# Editing a helical minibinder against a DPANN plasmid stabilization protein

The chemical problem at this site was to fit a helical binder against a surface that mixes charged arginines with leucines and a tyrosine, much of it on loops. Burying a charge is costly without a partner, while nonpolar groups need a close fit. The target was a plasmid stabilization protein from the DPANN group, and the binder had 92 residues in three helices.

Target sequence: MYEIFLQPPAEHFIKNLIKEKQKKILDKIEELSENPQKGHELLGRLKGLRSLRIDTYRVIYKIKSAKLIVYVLSVGNRGNVYSKNIQNP

Starting binder: MSVEERVAKLQEFLRGVTAAFREIEREGRAASKRRINDLILDVNDNYAYVQEVLRDMRRAGDDDREHLRQLRDMKRRAEAMIARLSEMYDAR

The predicted pose of the binder on its target:
Amino acid sequence: MYEIFLQPPAEHFIKNLIKEKQKKILDKIEELSENPQKGHELLGRLKGLRSLRIDTYRVIYKIKSAKLIVYVLSVGNRGNVYSKNIQNP
Amino acid sequence: MSVEERVAKLQEFLRGVTAAFREIEREGRAASKRRINDLILDVNDNYAYVQEVLRDMRRAGDDDREHLRQLRDMKRRAEAMIARLSEMYDAR
């Protein structure tokens, strides 16, 4: 079981959401305690970090395996460069 | 969802991030680090989805040559885009 620590940017983002969204995100983050590799690895300048997708949100986190710790670095909306105006679903 | 449908959706996703990439290239120094970083994350999402489809095909014993070719091409293009965007980010 990994301990999970929310860094201030992630904590601040989550606290500004309505309670239903907070709970959904926190429940999904808690799943990282048992399965820290659930998110996908990032390439390029973000190498060493992982991203977990939750609805329209993404959670950026780092695993410290030797310490059994997951640091949740940030939470935000996923960018949508194929948005409603350019790319119709 | 079928592999064919997943590939089509991934191609549409890749077209969107490619268009955004070209906009950033045209803007040059006017493009913010934040926009570059956001696109890096979006292209990483595309890359991850492509890899999920490839894994699912492997587990199912699905070796459709055309789909594999398309997915491998999308993978290479995403990798190249991430590398280029990372260079642009670091150059600022």

All structures and effects here were model predictions, untested by experiment. Each variant was made from the current lead, the best design up to that point, and headings name binder residues.

## Histidine in place of Gly16

Gly16, on helix 1, only grazed target Val81. The predicted outcome was essentially no change in affinity, so the lead stayed. The histidine found no stable partner.

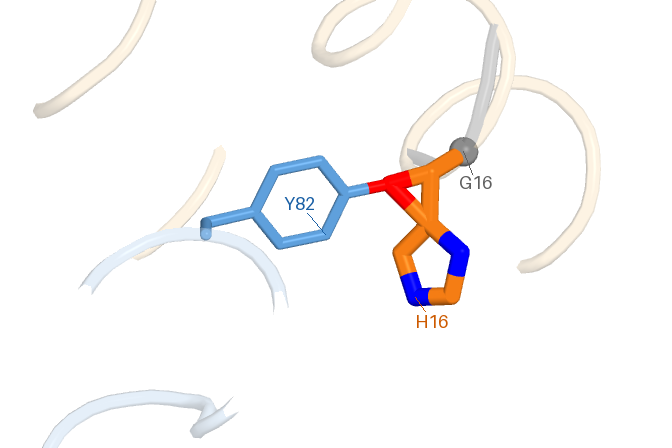
Histidine in place of Gly16 near target Tyr82, with the old side chain gray, the new one orange and target residues blue. Throughout, dashed lines are the polar contacts of just the one model drawn; the text follows the consensus of the predictions, so the two can differ.

## Serine in place of Glu12, glutamate in place of Ser86

Glu12 had no steady contact. Ser86, on helix 3, lay against target Gly44 and Arg45 and hydrogen-bonded to the Arg45 backbone. This variant was the weaker predicted binder and was dropped. Ser12 stayed unengaged, while Glu86 kept the serine's contacts and added a salt bridge to Arg45. However, the binder shifted and its Phe13 left target Tyr82, so fitting the longer side chain may have cost more than the bridge returned.

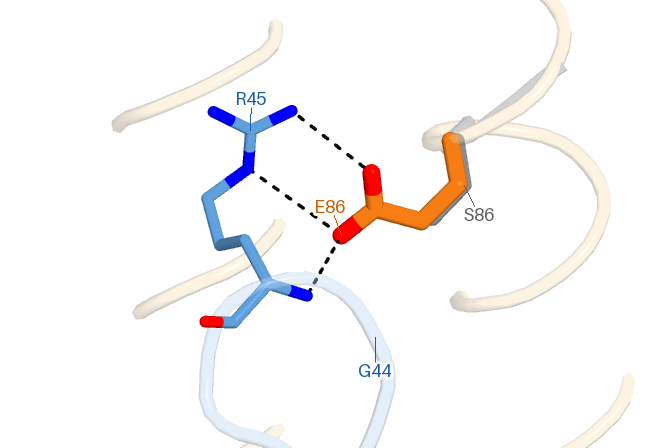
Glutamate in place of Ser86 beside target Gly44 and Arg45.

## Glutamates in place of Asp42 and Asp45

Both helix 2 aspartates formed salt bridges with target Arg58. Asp42 also hydrogen-bonded to the target's Gly79 backbone, and Asp45 to its His40. Relative to the current lead, the pair weakened the predicted association and was discarded. Glu45 bridged target Arg58 and Arg78, but Glu42 merely rested on Val81, and the binder moved. Lengthening both acids together perhaps spoiled their fit.

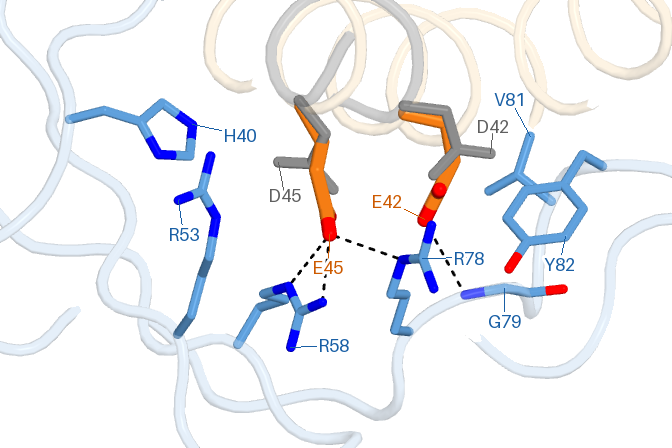
Glutamates in place of Asp42 and Asp45, with target His40, Arg58, Arg78 and Val81.

## Tryptophan in place of Asp42, aspartate in place of Ser86

Asp42 held target Arg58 and Gly79, and Ser86 held Gly44 and Arg45. These edits greatly weakened predicted binding and were not kept. Trp42 only brushed target Arg78, Asp86 retained just Gly44, and the pose changed. Polar anchors on both helices had gone, and either loss could have been responsible.

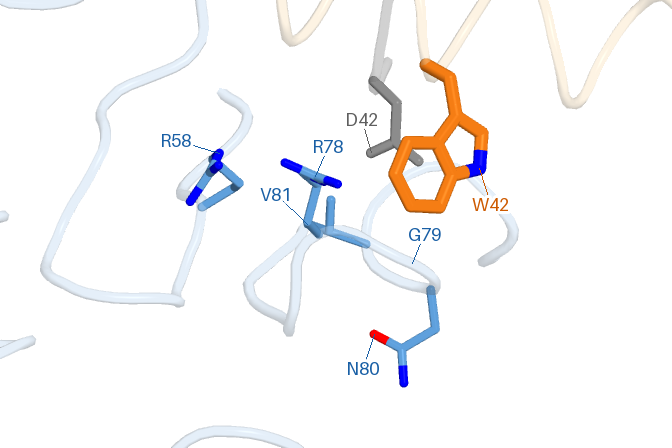
Tryptophan in place of Asp42 near target Arg58, Arg78 and Gly79.

## Alanine in place of Ser86

Ser86 sat against the target's Gly44–Arg45 loop. The expectation for alanine was much weaker binding, and the lead stood. The variant could not be placed reliably on the target. Since alanine is serine without its hydroxyl, that group's hydrogen bond to the loop backbone probably mattered greatly.

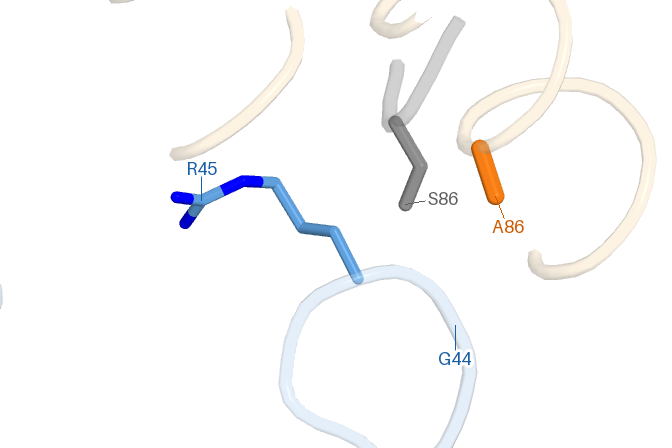
Alanine in place of Ser86, with target Gly44 and Arg45.

## Histidine in place of Tyr47, alanine in place of Ser86

Tyr47, on helix 2, rested on target Leu43, next to the loop residues held by Ser86. The predicted interface was far worse than the current lead's, so neither edit survived. His47 still touched Leu43, but Ala86 had no lasting contact. Alanine had been very costly alone, so this said little about histidine.

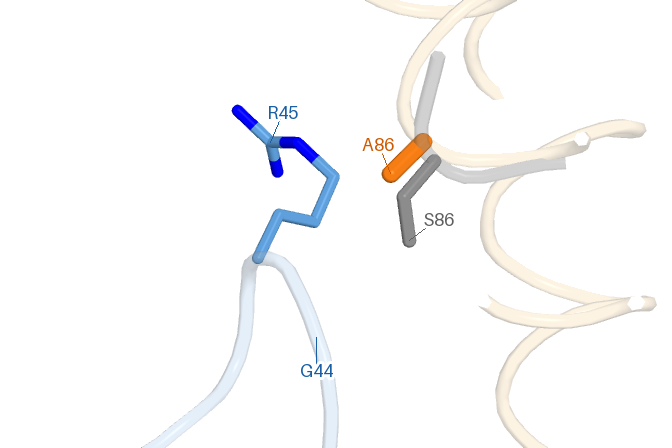
Alanine in place of Ser86 by target Gly44 and Arg45, in the variant also carrying His47.

## Isoleucine in place of Val17

Val17, on helix 1, just reached target Val81. Predicted affinity was about unchanged, and valine stayed. Isoleucine made the same glancing contact, although binder Tyr49 gained a hydrogen bond to target Asn88.

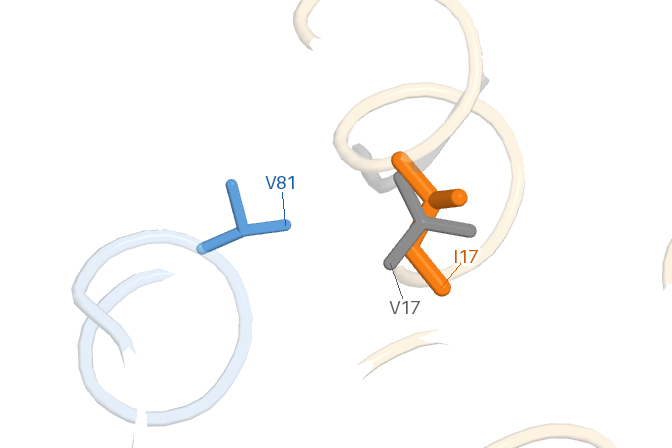
Isoleucine in place of Val17 beside target Val81.

## Leucine in place of Val17

The starting point was again valine's faint contact with target Val81. This variant was the stronger predicted binder and became the current lead. Leu17 lightly touched both Val81 and Tyr82. Elsewhere, binder Phe13 reached target Pro89, Asp45 bridged to target Arg78, and Asn46 made a backbone hydrogen bond with target Tyr82. Leucine branches farther from the backbone than valine or isoleucine, and may have helped indirectly by settling its neighbors.

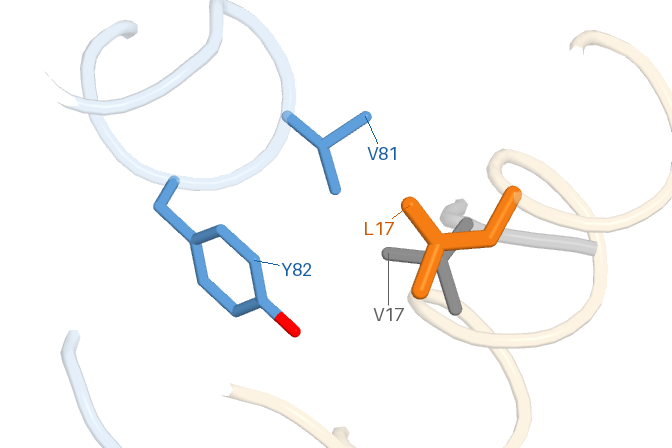
Leucine in place of Val17 near target Val81 and Tyr82.

## Leucine in place of Asp42

Asp42 now contacted target Tyr82 as well as Arg58 and Gly79. Relative to the current lead, leucine hardly altered the predicted association and was not adopted. It lay against target Arg78 and Tyr82, while binder Leu17 reached target Ile86. Nonpolar packing apparently offset the lost polar bonds, so the acid here was replaceable.

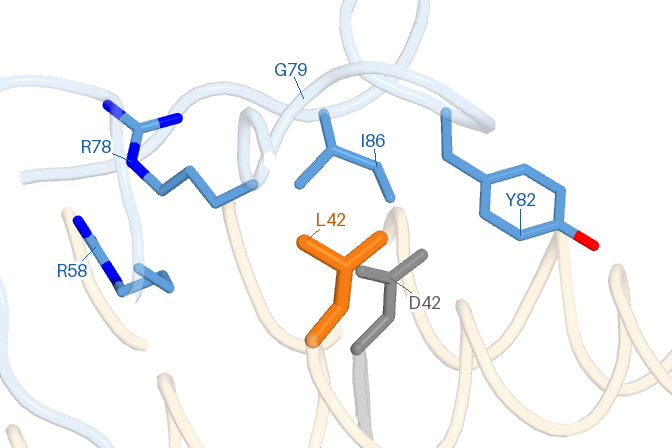
Leucine in place of Asp42 among target Arg58, Arg78, Gly79 and Tyr82.

## Alanine in place of Asp45, methionine in place of Ile82

Asp45 engaged target His40, Arg58, Arg78 and Tyr82, while Ile82, on helix 3, leaned on target Leu43. The edits sharply weakened predicted binding and were abandoned. No dependable pose emerged. Removing the acid between the arginines was the likelier cause, though methionine was not tried separately.

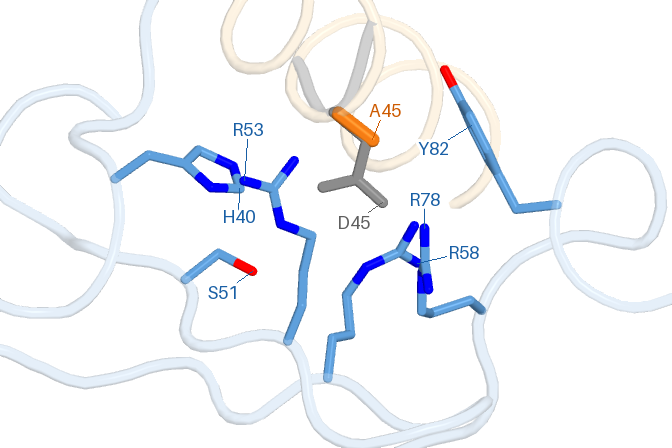
Alanine in place of Asp45, overlaid on the earlier pose with target His40, Arg58, Arg78 and Tyr82.

## Histidine in place of Gly16, aspartate in place of Asn37

Gly16 had no steady contact in this lead, and Asn37, on helix 2, hydrogen-bonded to target Arg45. The expectation was stronger binding, and both edits entered the current lead. His16 touched target Val81, and Asp37 formed a salt bridge with Arg45. Aspartate adds charge with little change of shape, a plausible source of the gain. Histidine had been neutral earlier, but without this contact, so credit remained unsettled.

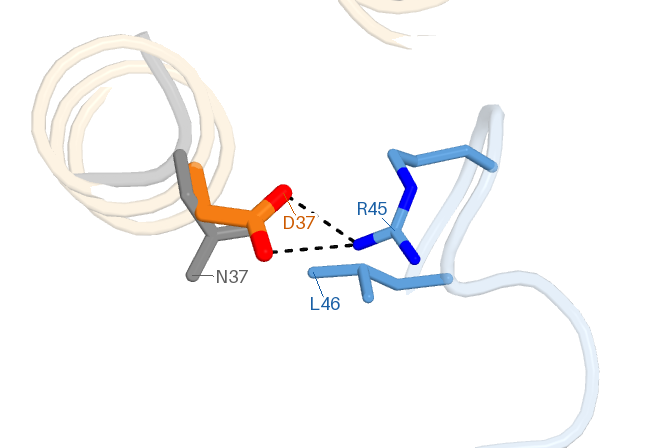
Aspartate in place of Asn37 beside target Arg45 and Leu46.

## Glutamine in place of Phe13, leucine in place of Tyr89

Phe13, on helix 1, covered target Val81, Tyr82, Ile86 and Pro89. Tyr89, on helix 3, lay against target Arg45. The predicted interface was much poorer, and the lead was unchanged. The model found no convincing placement. A polar amide probably suited the greasy patch badly, and leucine lacked tyrosine's flat face for arginine; either could have contributed.

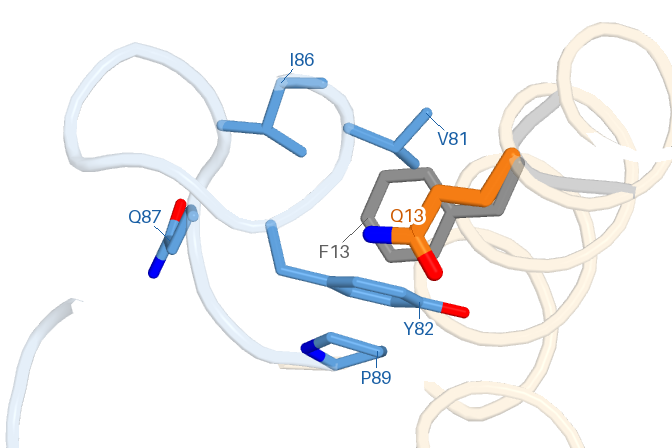
Glutamine in place of Phe13, overlaid on the earlier pose with target Val81, Tyr82, Ile86 and Pro89.

## Leucine in place of Phe13, glutamate in place of Asp45

Phe13 occupied that same nonpolar patch, and Asp45 bridged target Arg58 and Arg78 while contacting His40, Arg53 and Tyr82. The predicted outcome was a gain of affinity, making this the current lead. Leu13 retained target Val81, Tyr82 and Pro89. Glu45 kept both bridges and rested against His40, though binder Glu52 lost its bridge to target Arg53. The contacts did not clearly explain the gain. They did suggest that glutamate's earlier setback depended on its context, which included Glu42.

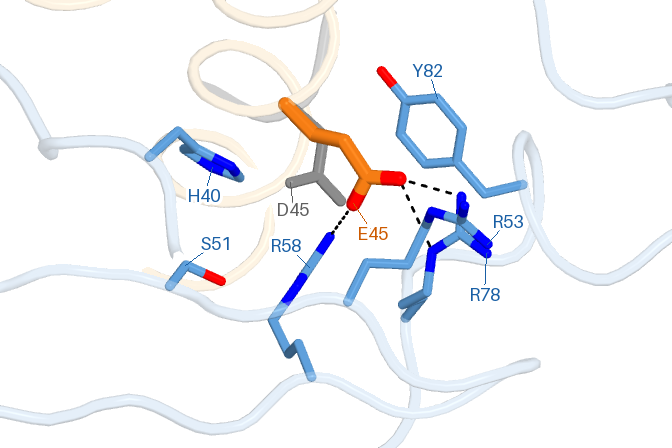
Glutamate in place of Asp45 among target His40, Arg53, Arg58, Arg78 and Tyr82.

## Methionine in place of Leu41, glutamate in place of Asp90

Leu41, on helix 2, nestled among target Leu42, Leu46, Arg58 and Ile60. Asp90, on helix 3, skimmed target Arg45. This variant was by far the weaker predicted binder and was set aside. Glu90 gained a bridge to Arg45, but Met41 kept only Leu42 and Ile60, and binder Asp42 lost target Arg58. Unbranched methionine probably filled the pocket less well.

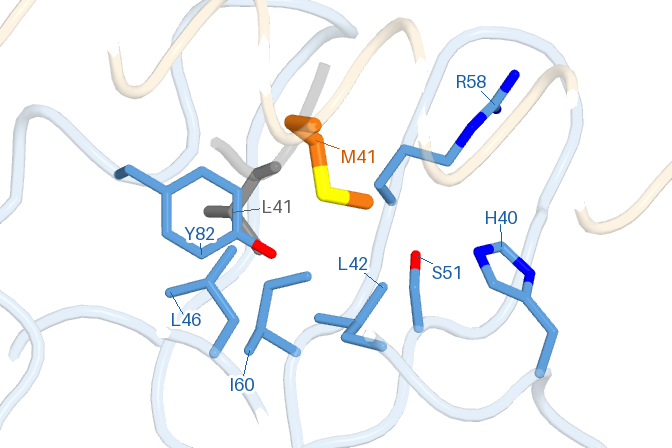
Methionine in place of Leu41 among target Leu42, Leu46, Arg58 and Ile60.

## Arginine in place of Leu17, alanine in place of Tyr49

Leu17 brushed target Val81 and Tyr82. Tyr49, on helix 2, hydrogen-bonded to target Arg53 and Arg78 and lay on Tyr82 and Pro89. Relative to the current lead, the pair weakened the predicted association and was not retained. Arg17 came close to target Arg78, Ala49 lost hold, and the binder shifted. Charge repulsion and the missing phenol were both plausible causes.

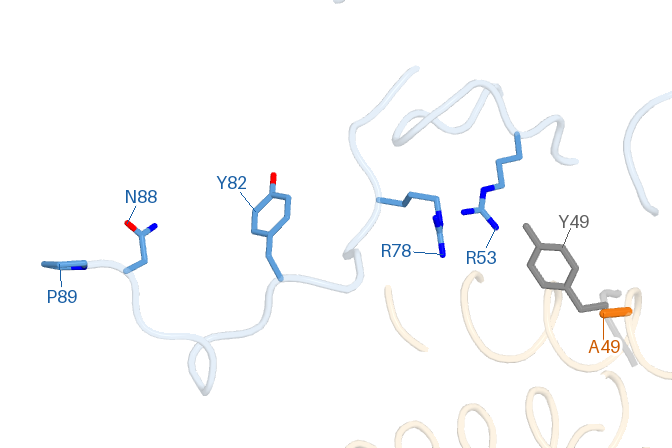
Alanine in place of Tyr49 near target Arg53, Arg78, Tyr82 and Pro89.

## Aspartate in place of Asn46, glutamine in place of Ala48

On helix 2, Asn46 made a backbone hydrogen bond with target Tyr82, and Ala48 touched target His40. The edits weakened predicted binding, so the lead remained. Both contacts persisted, but binder Glu45 no longer rested on His40. Glutamine may have crowded it, though the evidence was thin.

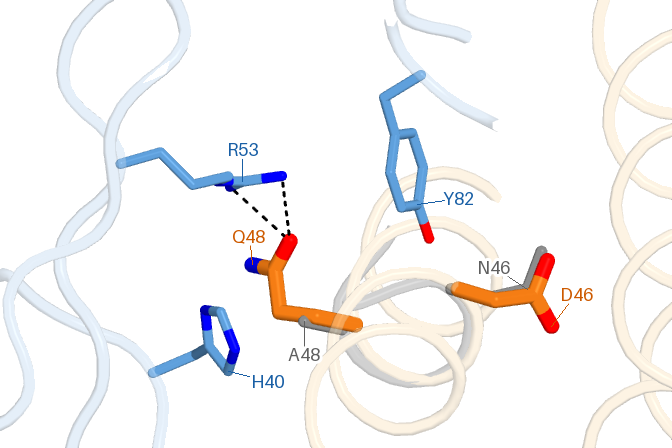
Aspartate in place of Asn46 and glutamine in place of Ala48, with target His40, Arg53 and Tyr82.

## What the predictions favored

The best design carried Leu13, His16, Leu17, Asp37 and Glu45. Its predicted binding was far better than the starting design's, with a confidently modelled interface.

Final binder: MSVEERVAKLQELLRHLTAAFREIEREGRAASKRRIDDLILDVNENYAYVQEVLRDMRRAGDDDREHLRQLRDMKRRAEAMIARLSEMYDAR

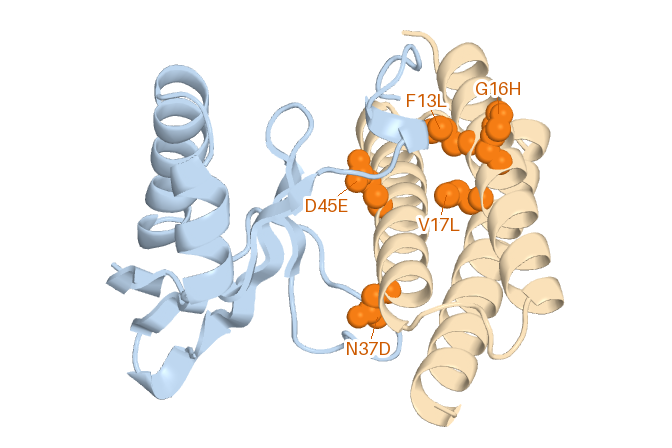
The final complex, with the target pale blue, the binder pale orange and side chains changed from the start as orange spheres.

The predictions favored acids at binder position 37, facing target Arg45, and position 45, between target Arg58 and Arg78. They favored leucines at 13 and 17 by the target's Val81–Tyr82 patch, and at 41 in its Leu42–Leu46–Ile60 pocket. Ser86, bonded to the target's Arg45 backbone, had the clearest single-edit support. Tyr49 and Tyr89 seemed worth keeping, although they were only changed in pairs, and position 42 accepted aspartate or leucine.

The predictions argued against replacing Ser86 and, less directly, against stripping the charge from position 45, putting a polar group at 13, enlarging Ala48 or bringing a positive charge near target Arg78. An added salt bridge did not rescue variants that lost packing elsewhere.